Student: Which surface of the target does this binder cover? The target is coenzyme PQQ synthesis protein D (PqqD) from Actinomycetes, and the binder is a nanobody.

Target sequence: MEAMSKIALASHVVCRNTSGSLRMLFDRDKGVMYELNESASSVVGLLAERPQTLEELLDALTQEYDAPRNVLAEDVALLIEDFRNAGLVEVETVNREA

Starting nanobody: QVQLAESGGGLVQAGGSLRLSCAASGRTDSLKAMGWFRQAPGKERDFVAGIYLSTGIKYYADSVKGRFTITRDNYKNTLYLQMDSLKPEDTAVYYCKGEYKYVEDIEDPDVWGQGTLVTVSS

Folding the sequences together gives this model.
Amino acid sequence: MEAMSKIALASHVVCRNTSGSLRMLFDRDKGVMYELNESASSVVGLLAERPQTLEELLDALTQEYDAPRNVLAEDVALLIEDFRNAGLVEVETVNREA
Amino acid sequence: QVQLAESGGGLVQAGGSLRLSCAASGRTDSLKAMGWFRQAPGKERDFVAGIYLSTGIKYYADSVKGRFTITRDNYKNTLYLQMDSLKPEDTAVYYCKGEYKYVEDIEDPDVWGQGTLVTVSS
């Protein structure tokens, strides 16, 4: 995933808090509920506020988790790949040409 | 290819519980997701529950959320479906599915088990 791409929750996806810091996603089109673990809940919470780049997600997550940035980057990339393939997020590449 | 073998089906009264197992063998390390589907007589095969293997994220059809729990034992390469508060509407053949890729690919098609029958009587 390119570091400059914007990642956003798909418009048909609803995010809800379930218990404590945990969240769930509901795909209104497919009628499927996703139970999120703690780290996925943190990522989704950031995306629910606004579209984010990978770097913005990592900046926020490195303040929340005591883990190396490269480890968080790998974990986030795996999560976003799953979510994009499931249709839960959209990834928009930022145009850099003038 | 992966080989999938379901077990644990049977006859249970409404309100009861069952635990289904799906033993995975063969080419298991390249799977991206596993899940459970079910097919009632005369109906299409419907999604029940799934899990992404890299992230551990679980997902459920709305009709079973809160009653069914999917889990995986990575050590044994076994997928479980705990089914509680069973209803007659849950009667179906339950299939285990393995997915190698998220996007359709002729080279790595989805793999299905043979199915296990669950009958819920009133």

Tutor: It covers an exposed strand, roughly G31 to E35, the loop after it, and a helix bearing L78, L79 and D82. All structures and outcomes here are computed predictions, untested by experiment. Numbering runs sequentially along each chain, without an antibody scheme.

The binder's K58, Y60 and D62 form backbone hydrogen bonds with the target's E35, M33 and G31, respectively. In the binder's CDR2 loop, Y59 lies against target V32 and Y34, I57 sits among L36, L79 and F83, and Y52 and T55 meet D82. This design is our first incumbent, the best so far, on which variants are built.

Student: What happens with S to D at position 54, I to F at 57 and Y to F at 59, all in CDR2?

Tutor: That variant comes out far behind in the prediction. It has no reliable pose, so its new contacts are unknown. A rigid phenyl ring may fit poorly where the branched I57 nestles among target L36, L79 and F83, but the three mutations cannot be separated.

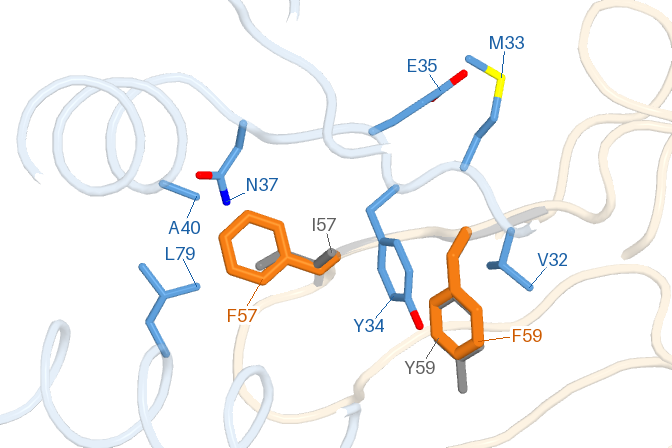
I to F at 57 and Y to F at 59, overlaid on the earlier pose, with old side chains gray, new ones orange and target residues, including V32, Y34 and L79, blue. Each close-up shows one of several predicted models, with close polar atoms joined by dashes; the description keeps to bonds found in a majority of the models.

Student: How about I to V at position 57, Y to H at 59 and, in CDR3, V to F at 103?

Tutor: It also falls far behind, with no dependable placement. Valine shortens the side chain reaching target L36 and L79, while histidine offers V32 and Y34 a smaller, more polar ring. Either could weaken hydrophobic packing. The binder's V103 has no stable contact to lose.

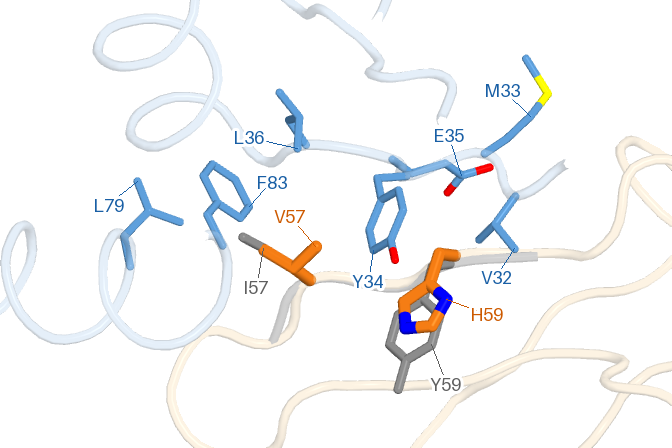
I to V at 57 and Y to H at 59, overlaid on the earlier pose near target V32, Y34, L36 and L79.

Student: And S to D at position 54 with V to I at 103?

Tutor: The prediction puts it behind the incumbent, and its pose is uncertain. The binder's S54 only grazes target L78. Aspartate there might be unwelcome beside a leucine and near the acidic D82, though the CDR3 mutation could contribute.

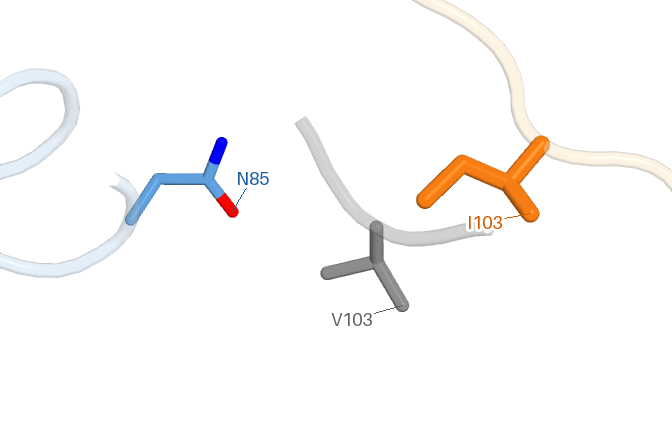
V to I at 103, overlaid on the earlier pose near target N85.

Student: What about D to S at position 29, in CDR1, with K to L at 58?

Tutor: This pair comes out far behind and cannot be placed reliably. The old contacts don't explain why: the binder's D29 has no steady partner, and K58 bonds to target E35 through backbone atoms that leucine also has.

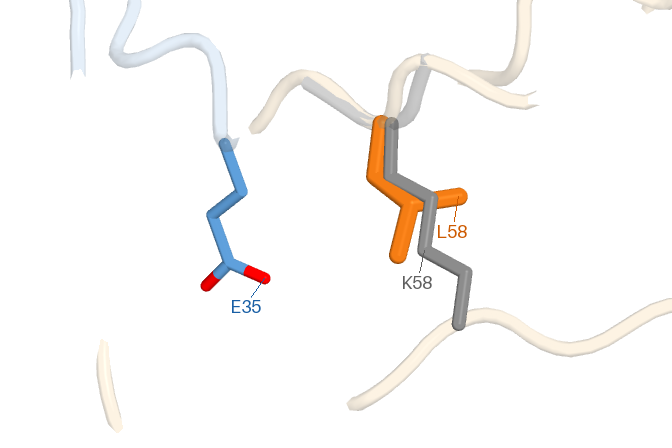
K to L at 58, with target E35.

Student: Suppose we take Y to N at position 52 and I to G at 57?

Tutor: The variant lands far behind, without a trustworthy pose. Asparagine removes the ring resting on target D82. Glycine removes the whole side chain facing L36, L79 and F83, and makes the backbone more flexible. Lost packing is a plausible cause.

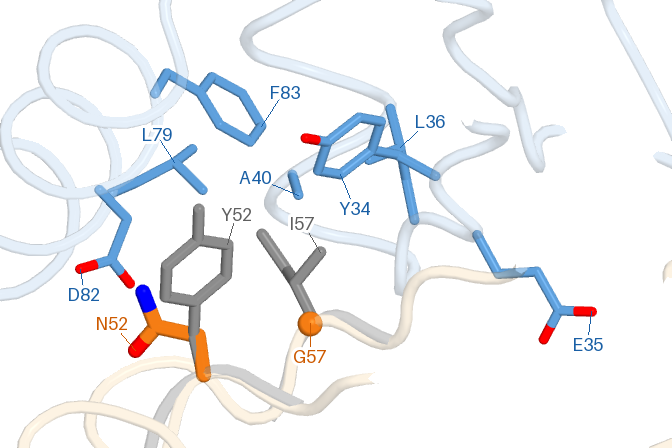
I to G at 57 and Y to N at 52, overlaid on the earlier pose near target L36, L79 and D82.

Student: What of Y to F at position 52, T to P at 55 and Y to D at 59?

Tutor: Far behind in the prediction, with the pose unresolved. The binder's T55 touches target L78 and L79, hydrogen-bonds to D82 and makes a backbone hydrogen bond with N37. Proline has neither a hydroxyl nor a backbone NH, and aspartate at 59 replaces a packing ring with a charge. Either may be costly.

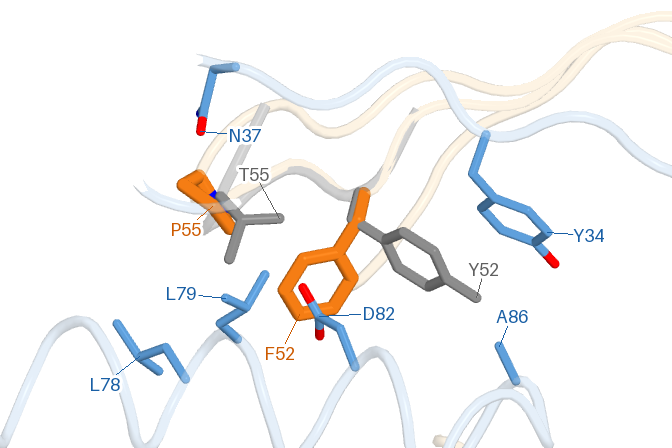
T to P at 55 and Y to F at 52, overlaid on the earlier pose near target N37, L78 and D82.

Student: How do T to W at position 55 and I to Y at 57 fare?

Tutor: They come out far behind, and no clear pose emerges. Both original residues fit against target L79, so two large rings may crowd that spot. Tryptophan also gives up the threonine hydroxyl that can bond to D82.

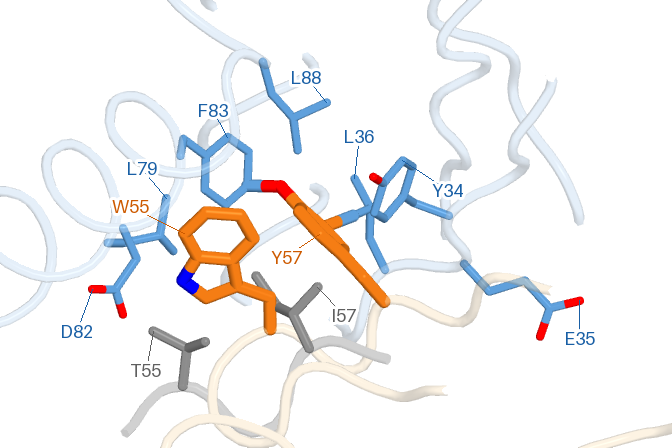
I to Y at 57 and T to W at 55, with target L36, L79, D82 and F83.

Student: And T to I at position 28, in CDR1, with K to R at 58?

Tutor: This one comes out ahead in the prediction, and both mutations carry forward. R58 keeps the positive charge and the backbone bond to target E35, while position 28 has no steady contact before or after. The binder's Y102 loses its packing against target N85. These contacts don't account for the gain.

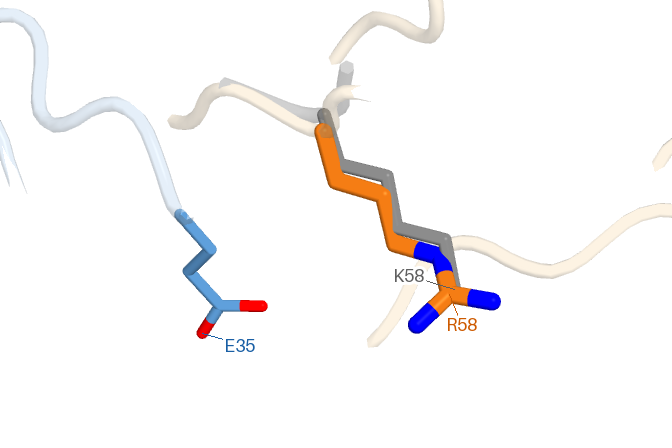
K to R at 58, with target E35.

Student: What about K to Y at position 32 in CDR1, plus K to R at 101 and D to E at 110 in CDR3?

Tutor: The trio comes out ahead and becomes the incumbent. The binder's K32 brushes target D82 and N85, whereas none of the new residues makes a lasting contact. Elsewhere, I57 picks up packing on target L79, a contact also seen at the start, so the benefit may be indirect.

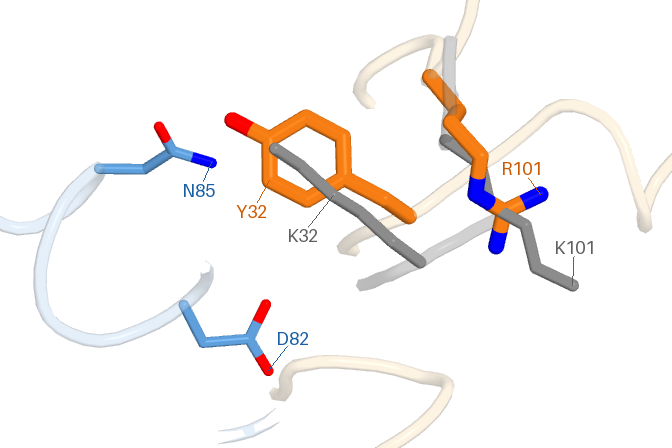
K to Y at 32 and K to R at 101, with target D82 and N85.

Student: Then D to S at position 29, Y to R at 52 and R back to K at 58?

Tutor: The prediction leaves it far behind. R52 packs against target D82, as the tyrosine does, and adds a salt bridge. K58 keeps the bond to E35, and position 29 still has no steady contact. But the pose shifts, separating binder I57 from target L79 and binder D62 from target F26. The new charge pair apparently cannot offset that lost packing.

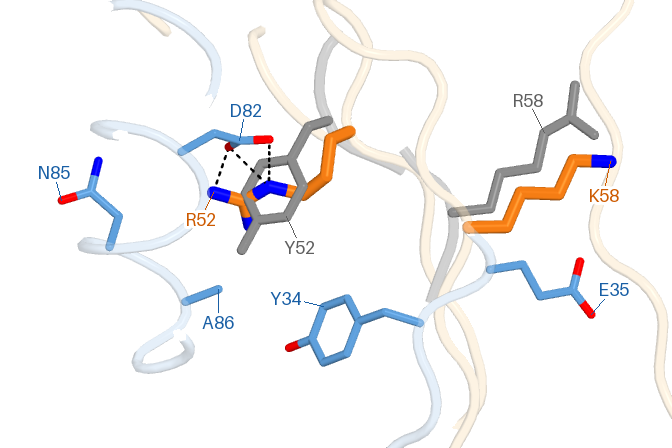
Y to R at 52 and R to K at 58, with target E35 and D82.

Student: How does Y to K at position 52 do with Y to V at 59?

Tutor: It comes out far behind, lacking a credible pose. Lysine could in principle pair with target D82, but the variant gives up two rings, one against D82 and one against V32 and Y34. Valine may be too small to span that strand surface.

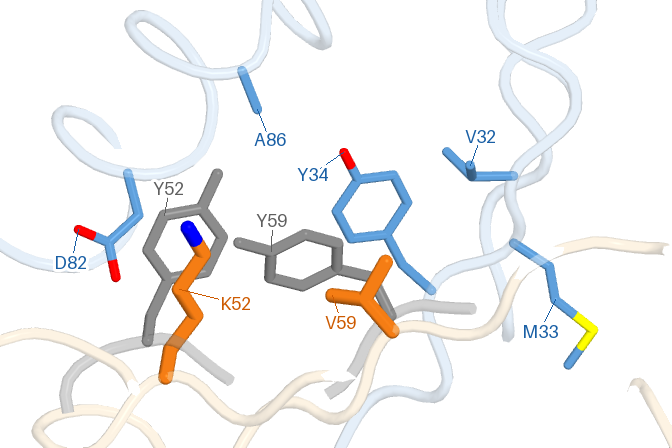
Y to V at 59 and Y to K at 52, with target V32, Y34 and D82.

Student: And I to D at position 57 with Y to N at 59?

Tutor: Again far behind, with no settled placement. Both mutations put small polar groups where larger side chains cover hydrophobic surface. Burying aspartate among target L36, L79 and F83 would probably be costly, since it must shed water without gaining a positive partner.

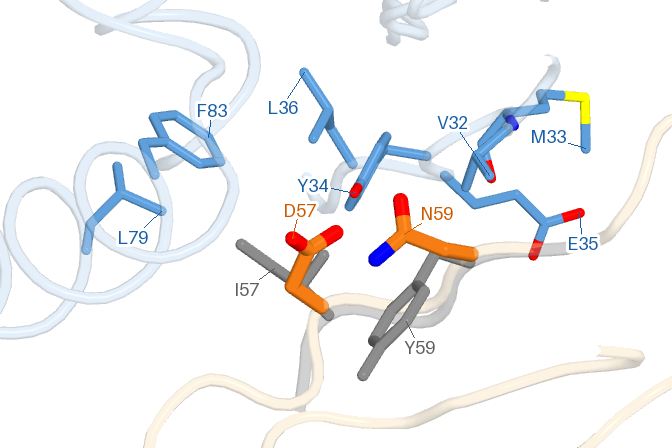
I to D at 57 and Y to N at 59, overlaid on the earlier pose near target V32, Y34, L36 and L79.

Student: What follows from S to R at position 54 and Y to F at 59?

Tutor: That variant comes out ahead in the prediction, and both mutations are kept. R54 lies against target L78, as the incumbent's serine does, and F59 preserves the packing on V32 and Y34. Arginine's long chain may suit L78, and a ring without a hydroxyl may suit the strand, but neither is isolated. F59 also appears in the first variant, so a losing combination doesn't rule out each member.

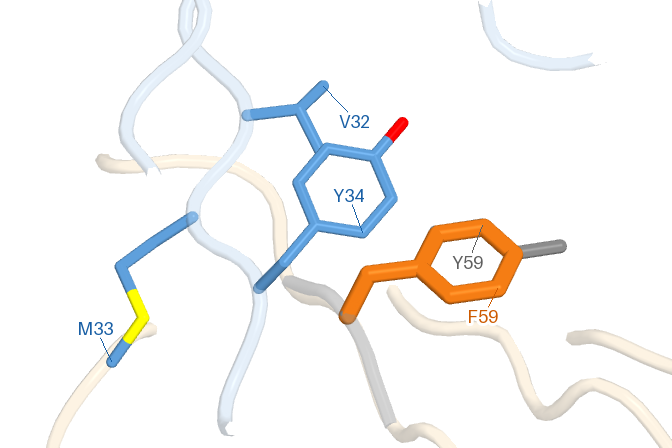
Y to F at 59, with target V32, M33 and Y34.

Student: What about R to L at position 58 and, in CDR3, Y to L at 100?

Tutor: It comes out about level, so the incumbent stays. L58 retains the backbone bond to target E35, position 100 has no steady contact either way, and binder Y52 gains packing on target A86. In this setting, a positive charge at 58 seems dispensable.

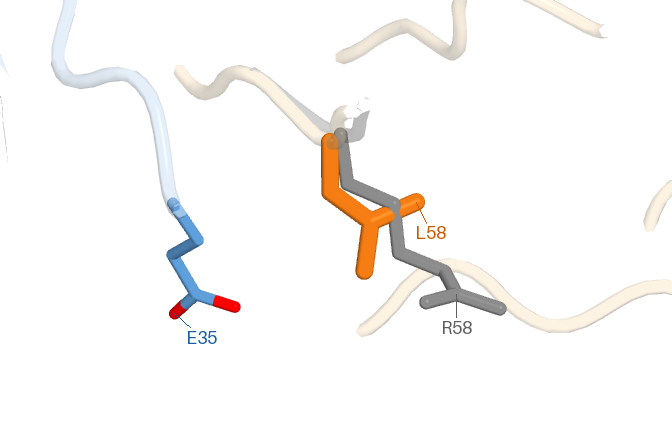
R to L at 58, with target E35.

Student: And R to L at position 58 with F back to Y at 59?

Tutor: This combination drops far behind. The pose shifts, position 58 loses its bond to target E35, position 59 leaves V32 and Y34, and binder D62 comes off target F26. Since L58 is tolerated in the previous variant, suspicion falls on tyrosine or the pairing, although position 100 differs too.

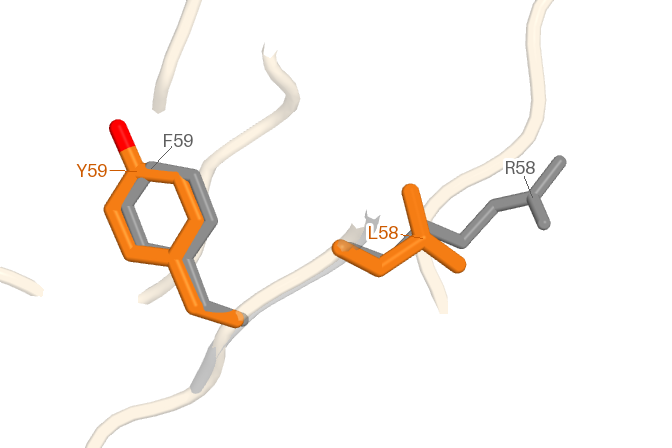
F to Y at 59 and R to L at 58, with the old binder overlaid on the new pose and no target residue near enough to draw.

Student: What if F to Y at position 59 comes with D to S at 29?

Tutor: It comes out behind in the prediction. Y59 still rests on target V32 and Y34, and position 29 remains without a stable partner, so the contacts show no clear cause. The result fits a preference for phenylalanine, though S29 could share the blame.

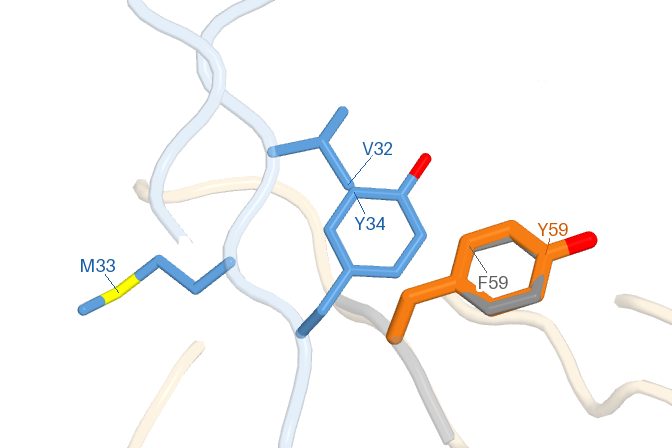
F to Y at 59, with target V32, M33 and Y34.

Student: How about Y to W at position 32, R to L at 54 and F to W at 59?

Tutor: The prediction places it far behind, with no reliable pose. In the incumbent, binder Y32 skims target D82 and N85, R54 meets L78, and F59 covers V32 and Y34. Tryptophan may be too bulky at 59, but any of the three could matter.

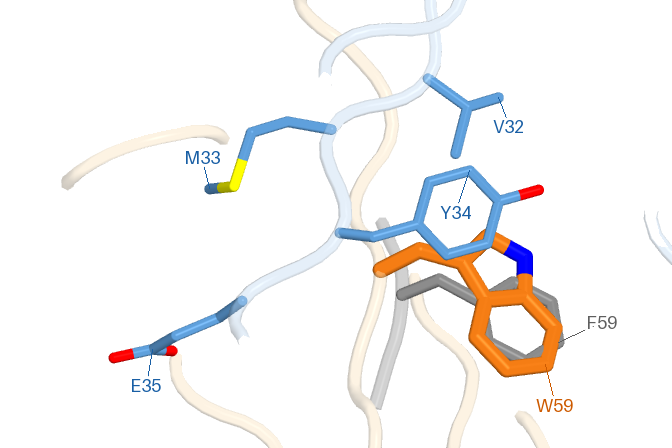
F to W at 59, with target V32, M33, Y34 and E35.

Student: Which design is best overall, and what does this target want?

Tutor: The best carries I28, Y32, R54, R58, F59, R101 and E110. It comes out far ahead of the start, with a confidently predicted interface.

Its sequence is: QVQLAESGGGLVQAGGSLRLSCAASGRIDSLYAMGWFRQAPGKERDFVAGIYLRTGIRFYADSVKGRFTITRDNYKNTLYLQMDSLKPEDTAVYYCKGEYRYVEDIEDPEVWGQGTLVTVSS

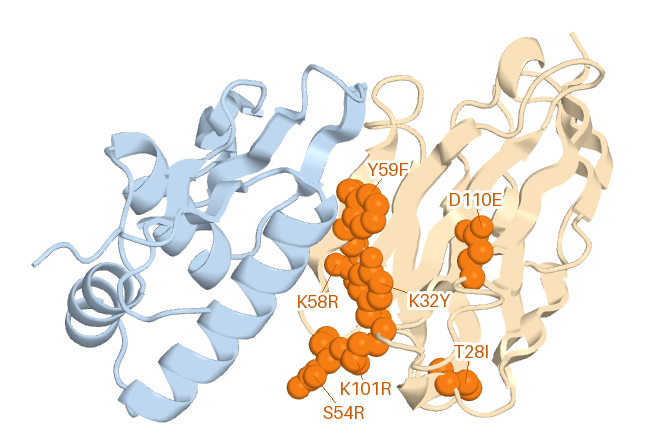
The whole final complex, with the target pale blue, the binder pale orange and side chains that differ from the start as orange spheres.

Tutor: The predictions favor an interface carried by CDR2 and nearby framework. Binder positions 58, 60 and 62 pair with the backbone of target E35, M33 and G31, while binder F47 and K65 lie against V32 and M33. Arginine is retained at 58, though leucine can serve in some settings.

For side chains, they favor isoleucine at 57 against target L36 and L79, and phenylalanine at 59 over V32 and Y34. Along the helix, they favor tyrosine at 52 against D82, a compact threonine at 55 hydrogen-bonding to it, and arginine at 54 beside L78.

They disfavor variants that resize 57, put small, polar or oversized residues at 59, place aspartate at 54 or proline or tryptophan at 55, or trade the ring at 52 for a positive charge. Every variant combines mutations, so each of these preferences remains an inference.